A cysteine, the only one in its chain, sits among the loops that form the binding site on our target, a pentapeptide repeat-containing protein from Streptomyces.

Target sequence: MPTDPRAAAALRAWADGTDTYLDVVRLDLSATDLSGADIALGLLCEADLRRARLIDTDLYRAHLEGAALDEADLTGATHDTASPARTWRPGSPTGERTSRP

The starting design is a helical minibinder of 81 residues: GKSILEEFLEMYNKRKREAEELKKSGASEEEVREFLKKHANHYVKIIKLAQGESEKTLDYMWNKQSEVLKIILEISREIRQ

Structure prediction before any mutation:
Amino acid sequence: MPTDPRAAAALRAWADGTDTYLDVVRLDLSATDLSGADIALGLLCEADLRRARLIDTDLYRAHLEGAALDEADLTGATHDTASPARTWRPGSPTGERTSRP
Amino acid sequence: GKSILEEFLEMYNKRKREAEELKKSGASEEEVREFLKKHANHYVKIIKLAQGESEKTLDYMWNKQSEVLKIILEISREIRQ
Repeated sequence: MPTDPRAAAALRAWADGTDTYLDVVRLDLSATDLSGADIALGLLCEADLRRARLIDTDLYRAHLEGAALDEADLTGATHDTASPARTWRPGSPTGERTSRP
Repeated sequence: GKSILEEFLEMYNKRKREAEELKKSGASEEEVREFLKKHANHYVKIIKLAQGESEKTLDYMWNKQSEVLKIILEISREIRQ
């Protein structure tokens, strides 16, 4: 659970089913563990995800434009059609070119 | 009534115009942040209603949303420099 109360509330609303996709635009999720989460279609633009754990996280069609991902662990994350936000994939075989059908 | 795709396109056209005006006006970082939040909240409401749509429709909406987000983030980058 993130220490920022707004980020914690957003995660709860999404996890409780109040919101059907995650909306954490510009929120502080640094060092937060989202491993295994289904955040497909989520809005994470300009979120602080530094040091976040996104292991095996479903990022299908998520929006990550401008998000900070320094030191984040994206091992196994799914994102074939996710925005090619500036950076993507530190540490994965990300040059993984294949954004192809 | 209006289809969910029609509601989405109305939002998209409005937000795209607003983003372009924000870019021309020399908006402050706070104005850009508030606009991004407003746009994201509006999009989320529409996407919640669009849960029954085809993957093709969702993909189309995602691409259009990306267009607006790119404009907003360009403004943000220019300010941060």

Every structure here is modelled, and every verdict on binding is a prediction drawn from a computed interface, not a measurement. Each candidate mutates the binder and is compared with the current lead, initially the starting design.

## Candidate 1

The starting design has no reliable placement on the target. What happens with histidine in place of Ala40 (helix 2) and aspartate in place of Lys70 (helix 3)?

Prediction: The candidate scores far above the start and becomes the current lead. His40 rests against target Tyr21 and Leu43 and hydrogen-bonds to the Leu41 backbone, while Asp70 only grazes target Glu65. Histidine plausibly supplies an anchor, though neither mutation is tested alone.

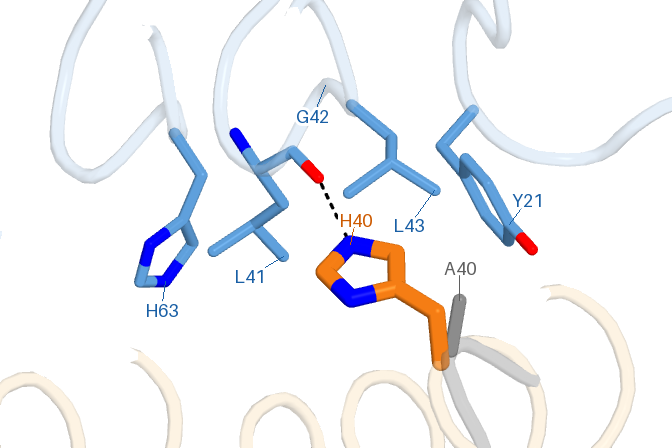
Histidine (orange) in place of Ala40 (gray, overlaid on the new pose), with target Tyr21, Leu41 and Leu43 (blue). Throughout, dashed lines are the polar contacts of just the one model drawn; the text follows the consensus of the predictions, so the two can differ.

## Candidate 2

On helix 2, Arg33 forms a salt bridge with target Asp23, near the like-charged Arg26, and Leu36 touches target Val25 and Leu43. How do histidine in place of Arg33 and phenylalanine in place of Leu36 fare?

Prediction: They rank worse. Phe36 keeps the same partners, but His33 offers Asp23 only a hydrogen bond, possibly a poor exchange for a charge pair.

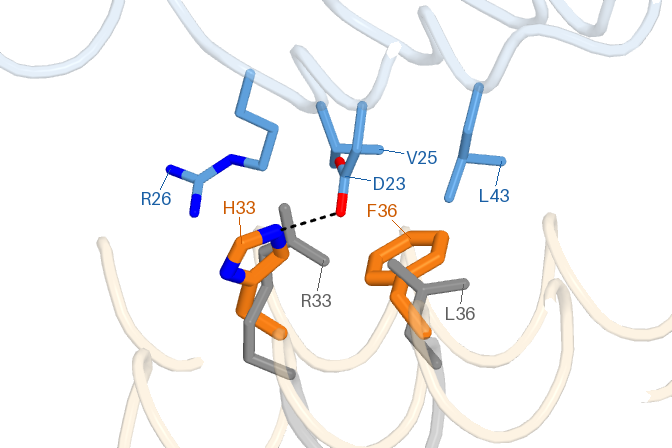
Histidine in place of Arg33 and phenylalanine in place of Leu36, with target Asp23, Val25 and Leu43.

## Candidate 3

Asn41 (helix 2) lies against target Tyr21 and hydrogen-bonds to it; Asp59 (helix 3) pairs with target Arg61. What about isoleucine in place of Asn41 and glutamine in place of Asp59?

Prediction: The pair scores far below the current lead. Ile41 still touches Tyr21 but cannot hydrogen-bond, and neutral Gln59 loses the salt bridge. Either loss could matter.

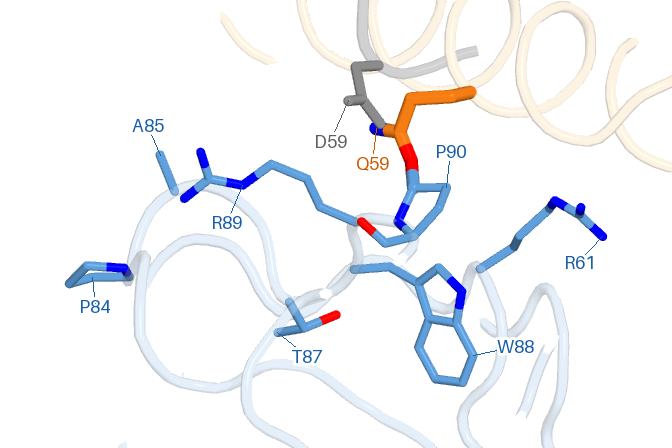
Glutamine in place of Asp59, with target Arg61 and Trp88.

## Candidate 4

Lys37 (helix 2) pairs with target Asp19 and Asp23. Trp62 (helix 3) leans on target Arg61 and His63, hydrogen-bonding to both. What follows from isoleucine in place of Lys37 and phenylalanine in place of Trp62?

Prediction: This candidate ranks worse. Ile37 only brushes the target, and Phe62 spreads toward target Ala82 and Ser83 without hydrogen bonds. The extra nonpolar contact apparently fails to repay the polar losses.

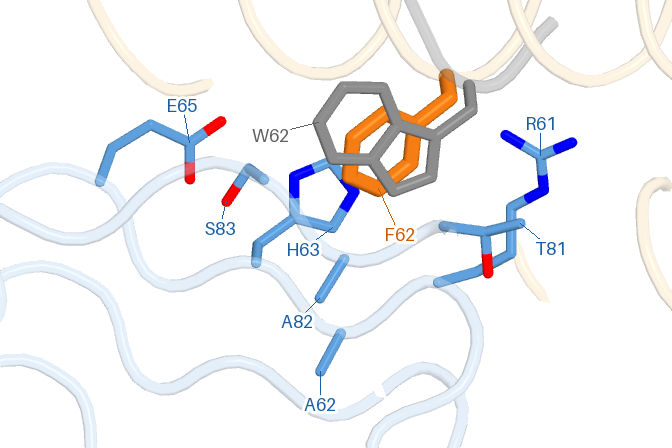
Phenylalanine in place of Trp62, with target Arg61, His63 and Ser83.

## Candidate 5

Ser66 (helix 3) hydrogen-bonds to target Glu65. How does tyrosine in place of Ser66 compare?

Prediction: Alone, it ranks far worse. The ring lies against Glu65 and the hydrogen bond disappears, suggesting that this carboxylate prefers a small polar neighbour.

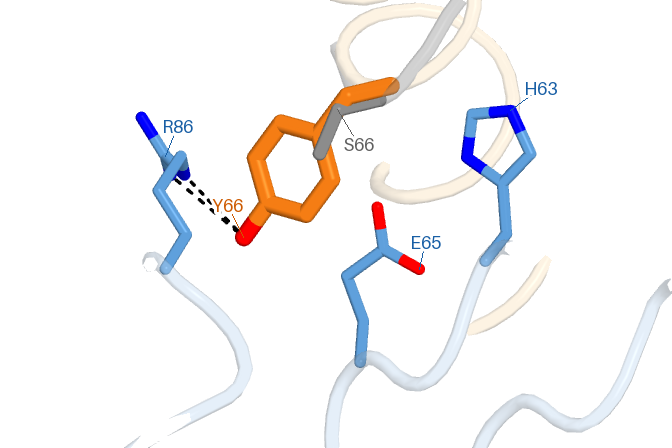
Tyrosine in place of Ser66, with target His63 and Glu65.

## Candidate 6

His40 touches target Tyr21, Leu41 and Leu43. Leu58 (helix 3) rests on target Arg61, also bonding to it through its backbone. What comes of leucine in place of His40 and tryptophan in place of Leu58?

Prediction: The design scores far below the current lead and has no dependable pose. Leucine cannot make histidine's hydrogen bond, but tryptophan's bulk may also interfere.

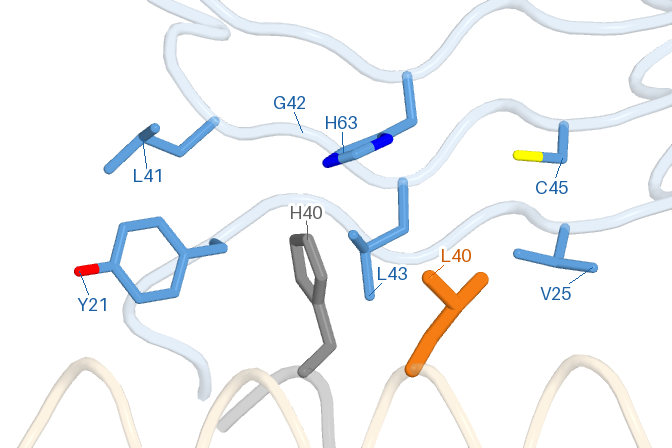
Leucine in place of His40, with target Tyr21, Leu41 and Leu43.

## Candidate 7

Arg33 pairs with target Asp23, and Leu58 meets target Arg61. What about histidine in place of Arg33, now with serine in place of Leu58?

Prediction: The result ranks far worse, and its placement is uncertain. His33 kept a pose in candidate 2, so shrinking residue 58 may add to the damage.

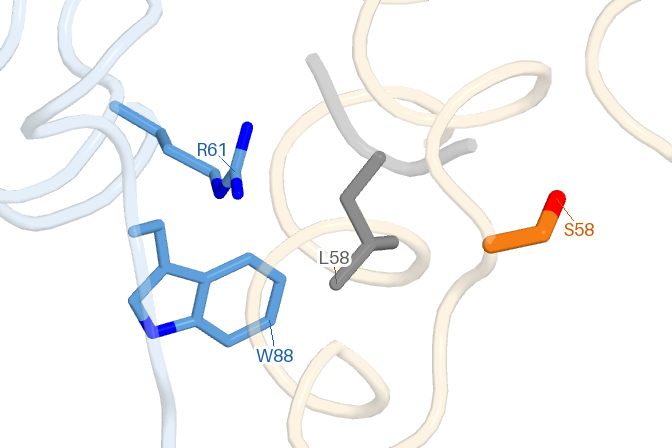
Serine in place of Leu58, overlaid on the earlier pose, with target Arg61 and Trp88.

## Candidate 8

Val44 (helix 2) touches target Tyr21 and Leu41; Arg77 (helix 3) pairs with target Glu46. How do phenylalanine in place of Val44 and histidine in place of Arg77 rank?

Prediction: They score about level with the current lead, which stays. Phe44 also reaches target Thr20, while the Glu46 salt bridge and His40's hydrogen bond vanish. Gains and losses may cancel.

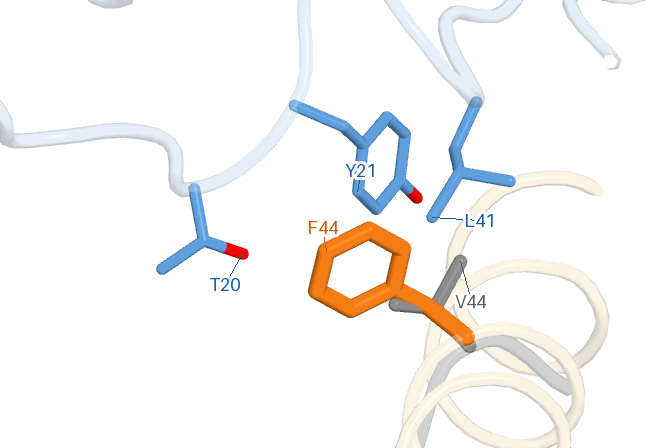
Phenylalanine in place of Val44, with target Thr20, Tyr21 and Leu41.

## Candidate 9

Ile47 (helix 2) touches target Leu41, and Gln65 (helix 3) touches target His63. What happens with methionine in place of Ile47 and histidine in place of Gln65?

Prediction: The pair ranks better, and both mutations carry forward. The longer Met47 spans target Leu41 and Arg61, His65 stays against His63, and binder Tyr43 now touches and hydrogen-bonds to His63. The fit seems closer, though the credit cannot be divided.

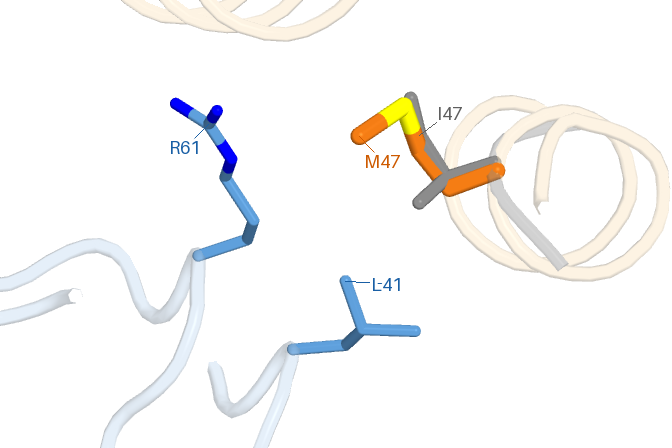
Methionine in place of Ile47 (overlaid on the new pose), with target Leu41 and Arg61.

## Candidate 10

Arg77 still pairs with target Glu46. What does valine in place of Arg77 do?

Prediction: It scores far below the current lead. Val77 makes no lasting contact, and binder Glu29 loses its salt bridge to target Arg26. Candidate 8 gave up Glu46 without falling, so wider loosening may contribute here.

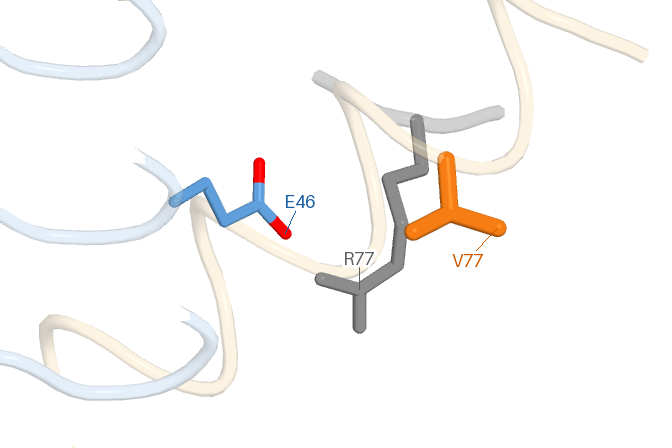
Valine in place of Arg77, with target Glu46.

## Candidate 11

Leu36 sits against target Val25 and Leu43. How does methionine in place of Leu36 fare?

Prediction: This mutation scores above the current lead and is kept. Its partners are unchanged, but flexible methionine may fit them more comfortably. Elsewhere, binder Tyr43 takes over from Trp62 in bonding to the target Arg61 backbone, and Trp62 reaches target Pro84.

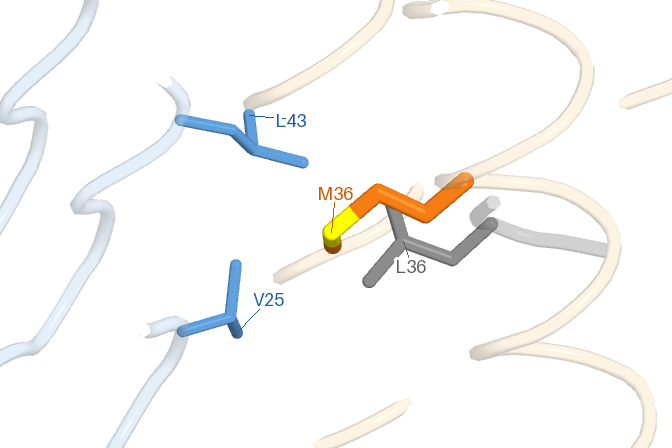
Methionine in place of Leu36, with target Val25 and Leu43.

## Candidate 12

His40 bonds to the target Leu41 backbone, while Leu58 now only skims target Tyr60 and Arg61. What about tyrosine in place of His40 and glutamate in place of Leu58?

Prediction: Together they rank worse. Tyr40 keeps the backbone bond and reaches target His63, and Glu58 bonds to Tyr60 and Arg61. Binder Tyr43, however, loses its hydrogen bonds, so the new contacts may displace more useful ones.

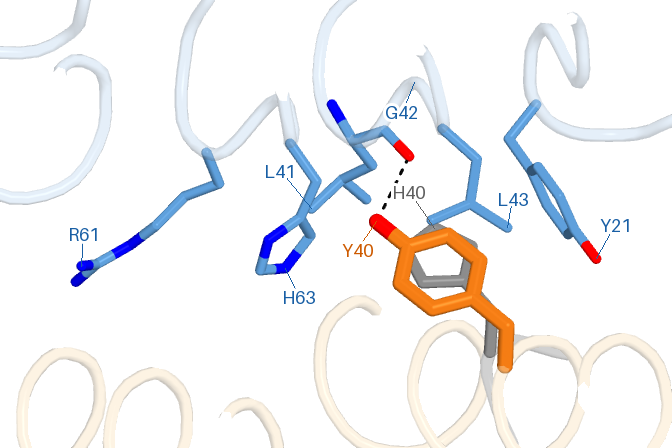
Tyrosine in place of His40, with target Tyr21, Leu41, Leu43 and His63.

## Candidate 13

Trp62 covers target Arg61, His63 and Pro84; Leu73 (helix 3) touches target Cys45 and Glu46. What follows from alanine in place of Trp62 and methionine in place of Leu73?

Prediction: The candidate ranks far worse. Met73 extends to target Val25 and Arg26, but Ala62 hardly reaches the target. Losing tryptophan's broad ring and hydrogen bonds is the likelier cause.

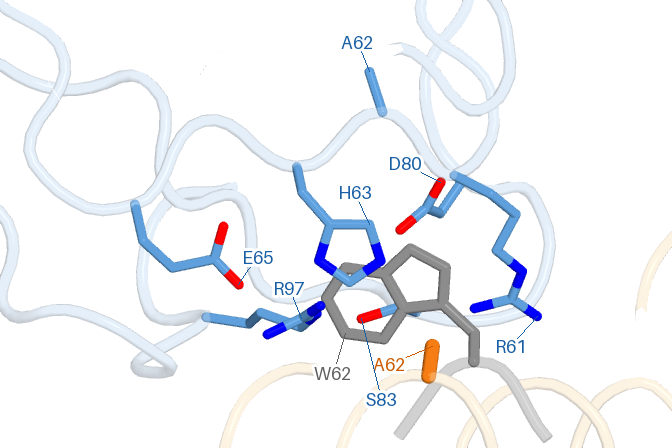
Alanine in place of Trp62, with target Arg61, Ala62 and His63.

## Candidate 14

Arg80 (helix 3) lies against target Arg26, positive beside positive. How does leucine in place of Arg80 compare?

Prediction: It ranks about the same and is not kept. Leu80 preserves the contact without the charge, so repulsion at this edge probably costs little.

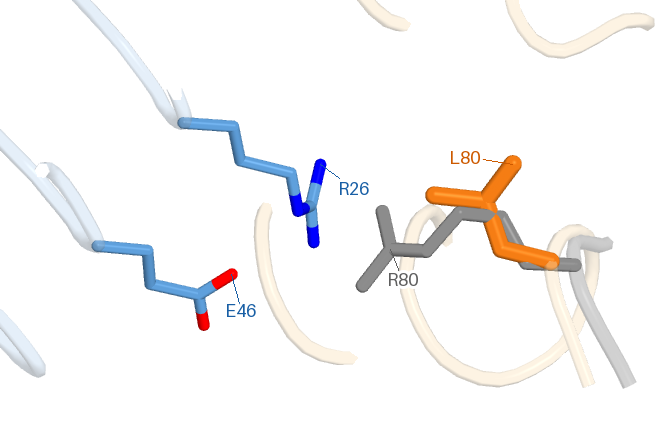
Leucine in place of Arg80, with target Arg26 and Glu46.

## Candidate 15

Met47 spans target Leu41 and Arg61, and Leu58 skims target Tyr60 and Arg61. What comes of valine in place of Met47 and glutamate in place of Leu58?

Prediction: They score far below the current lead. Glu58 pairs with Arg61, but the shorter Val47 reaches only Leu41. Binder Tyr43 loses its hydrogen bonds, as in candidate 12, which casts suspicion on the shared glutamate too.

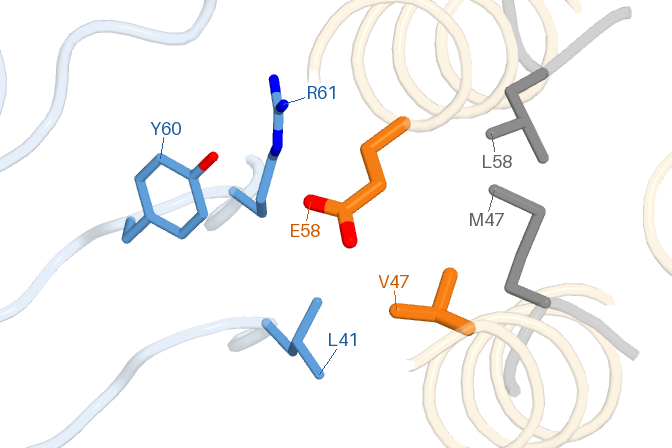
Valine in place of Met47 and glutamate in place of Leu58, with target Leu41, Tyr60 and Arg61.

## Candidate 16

His40 and Lys48 (helix 2) both contact target Leu41. What happens with leucine in place of His40 and serine in place of Lys48?

Prediction: The design ranks far worse, with no trustworthy pose. Both candidates carrying Leu40 end this way, hinting that the position needs a hydrogen-bonding ring, although each has a second mutation.

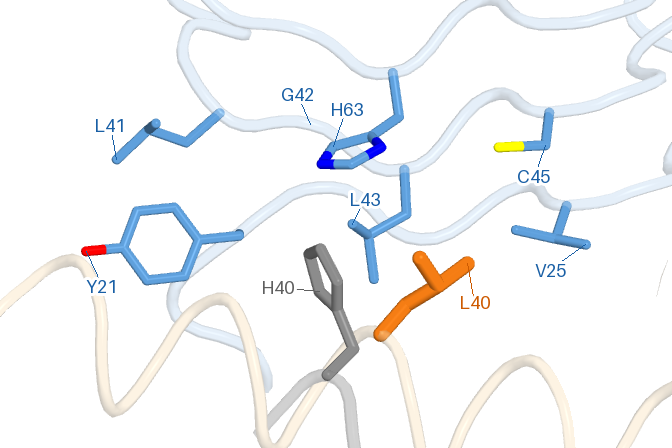
Leucine in place of His40, with target Tyr21, Leu41 and Leu43.

## Candidate 17

Val44 touches target Tyr21 and Leu41, and Leu73 touches target Cys45 and Glu46. How do isoleucine in place of Val44 and tyrosine in place of Leu73 fare?

Prediction: The pair scores far below the current lead and cannot be reliably placed. Position 44 accommodated phenylalanine earlier, so crowding by Tyr73 is the more plausible explanation.

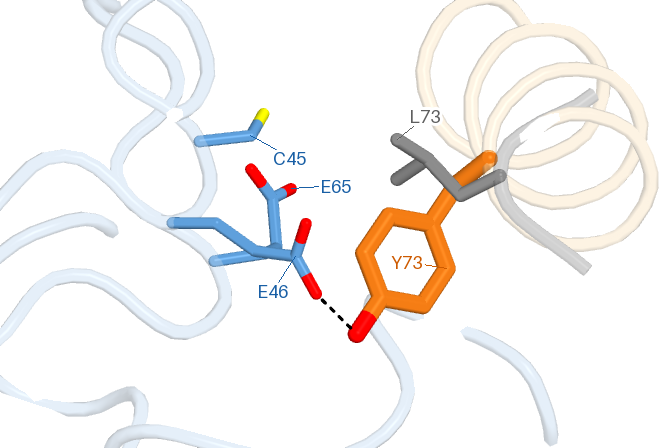
Tyrosine in place of Leu73, with target Cys45, Glu46 and Glu65.

## What the target favors

Candidate 11 is the best design overall, carrying Met36, His40, Met47, His65 and Asp70. It ranks far better than the start, with a confidently predicted interface.

Final sequence: GKSILEEFLEMYNKRKREAEELKKSGASEEEVREFMKKHHNHYVKIMKLAQGESEKTLDYMWNKHSEVLDIILEISREIRQ

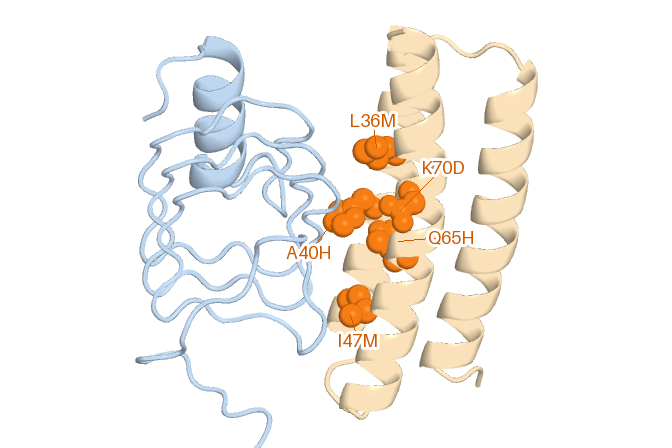
The final complex, with the target pale blue, the binder pale orange and the mutated side chains as orange spheres.

On binder helix 2, the predictions favor histidine at 40, lying against target Tyr21 and Leu43 and bonding to the Leu41 backbone. They favor flexible methionines at 36, over target Val25 and Leu43, and at 47, across target Leu41 and Arg61. Binder Tyr43 and Trp62 supply hydrogen-bonding rings around target Arg61 and His63, with binder His65 alongside.

Around that core, the favored design keeps a small hydrogen-bonding residue at 66 for target Glu65 and leucine at 73 over target Cys45. Binder Asn41 bonds to target Tyr21, binder Glu55 and Asp59 pair with target Arg61, and binder Glu29, Arg33 and Arg77 pair with target Arg26, Asp23 and Glu46 respectively.

The clearest predicted mistakes are tyrosine at 66 and valine at 77, each tested alone. Paired mutations also caution against leucine at 40, a smaller residue at 62, tyrosine at 73 and replacing Leu58. Extra contacts do not guarantee a better prediction, especially when existing hydrogen bonds are lost.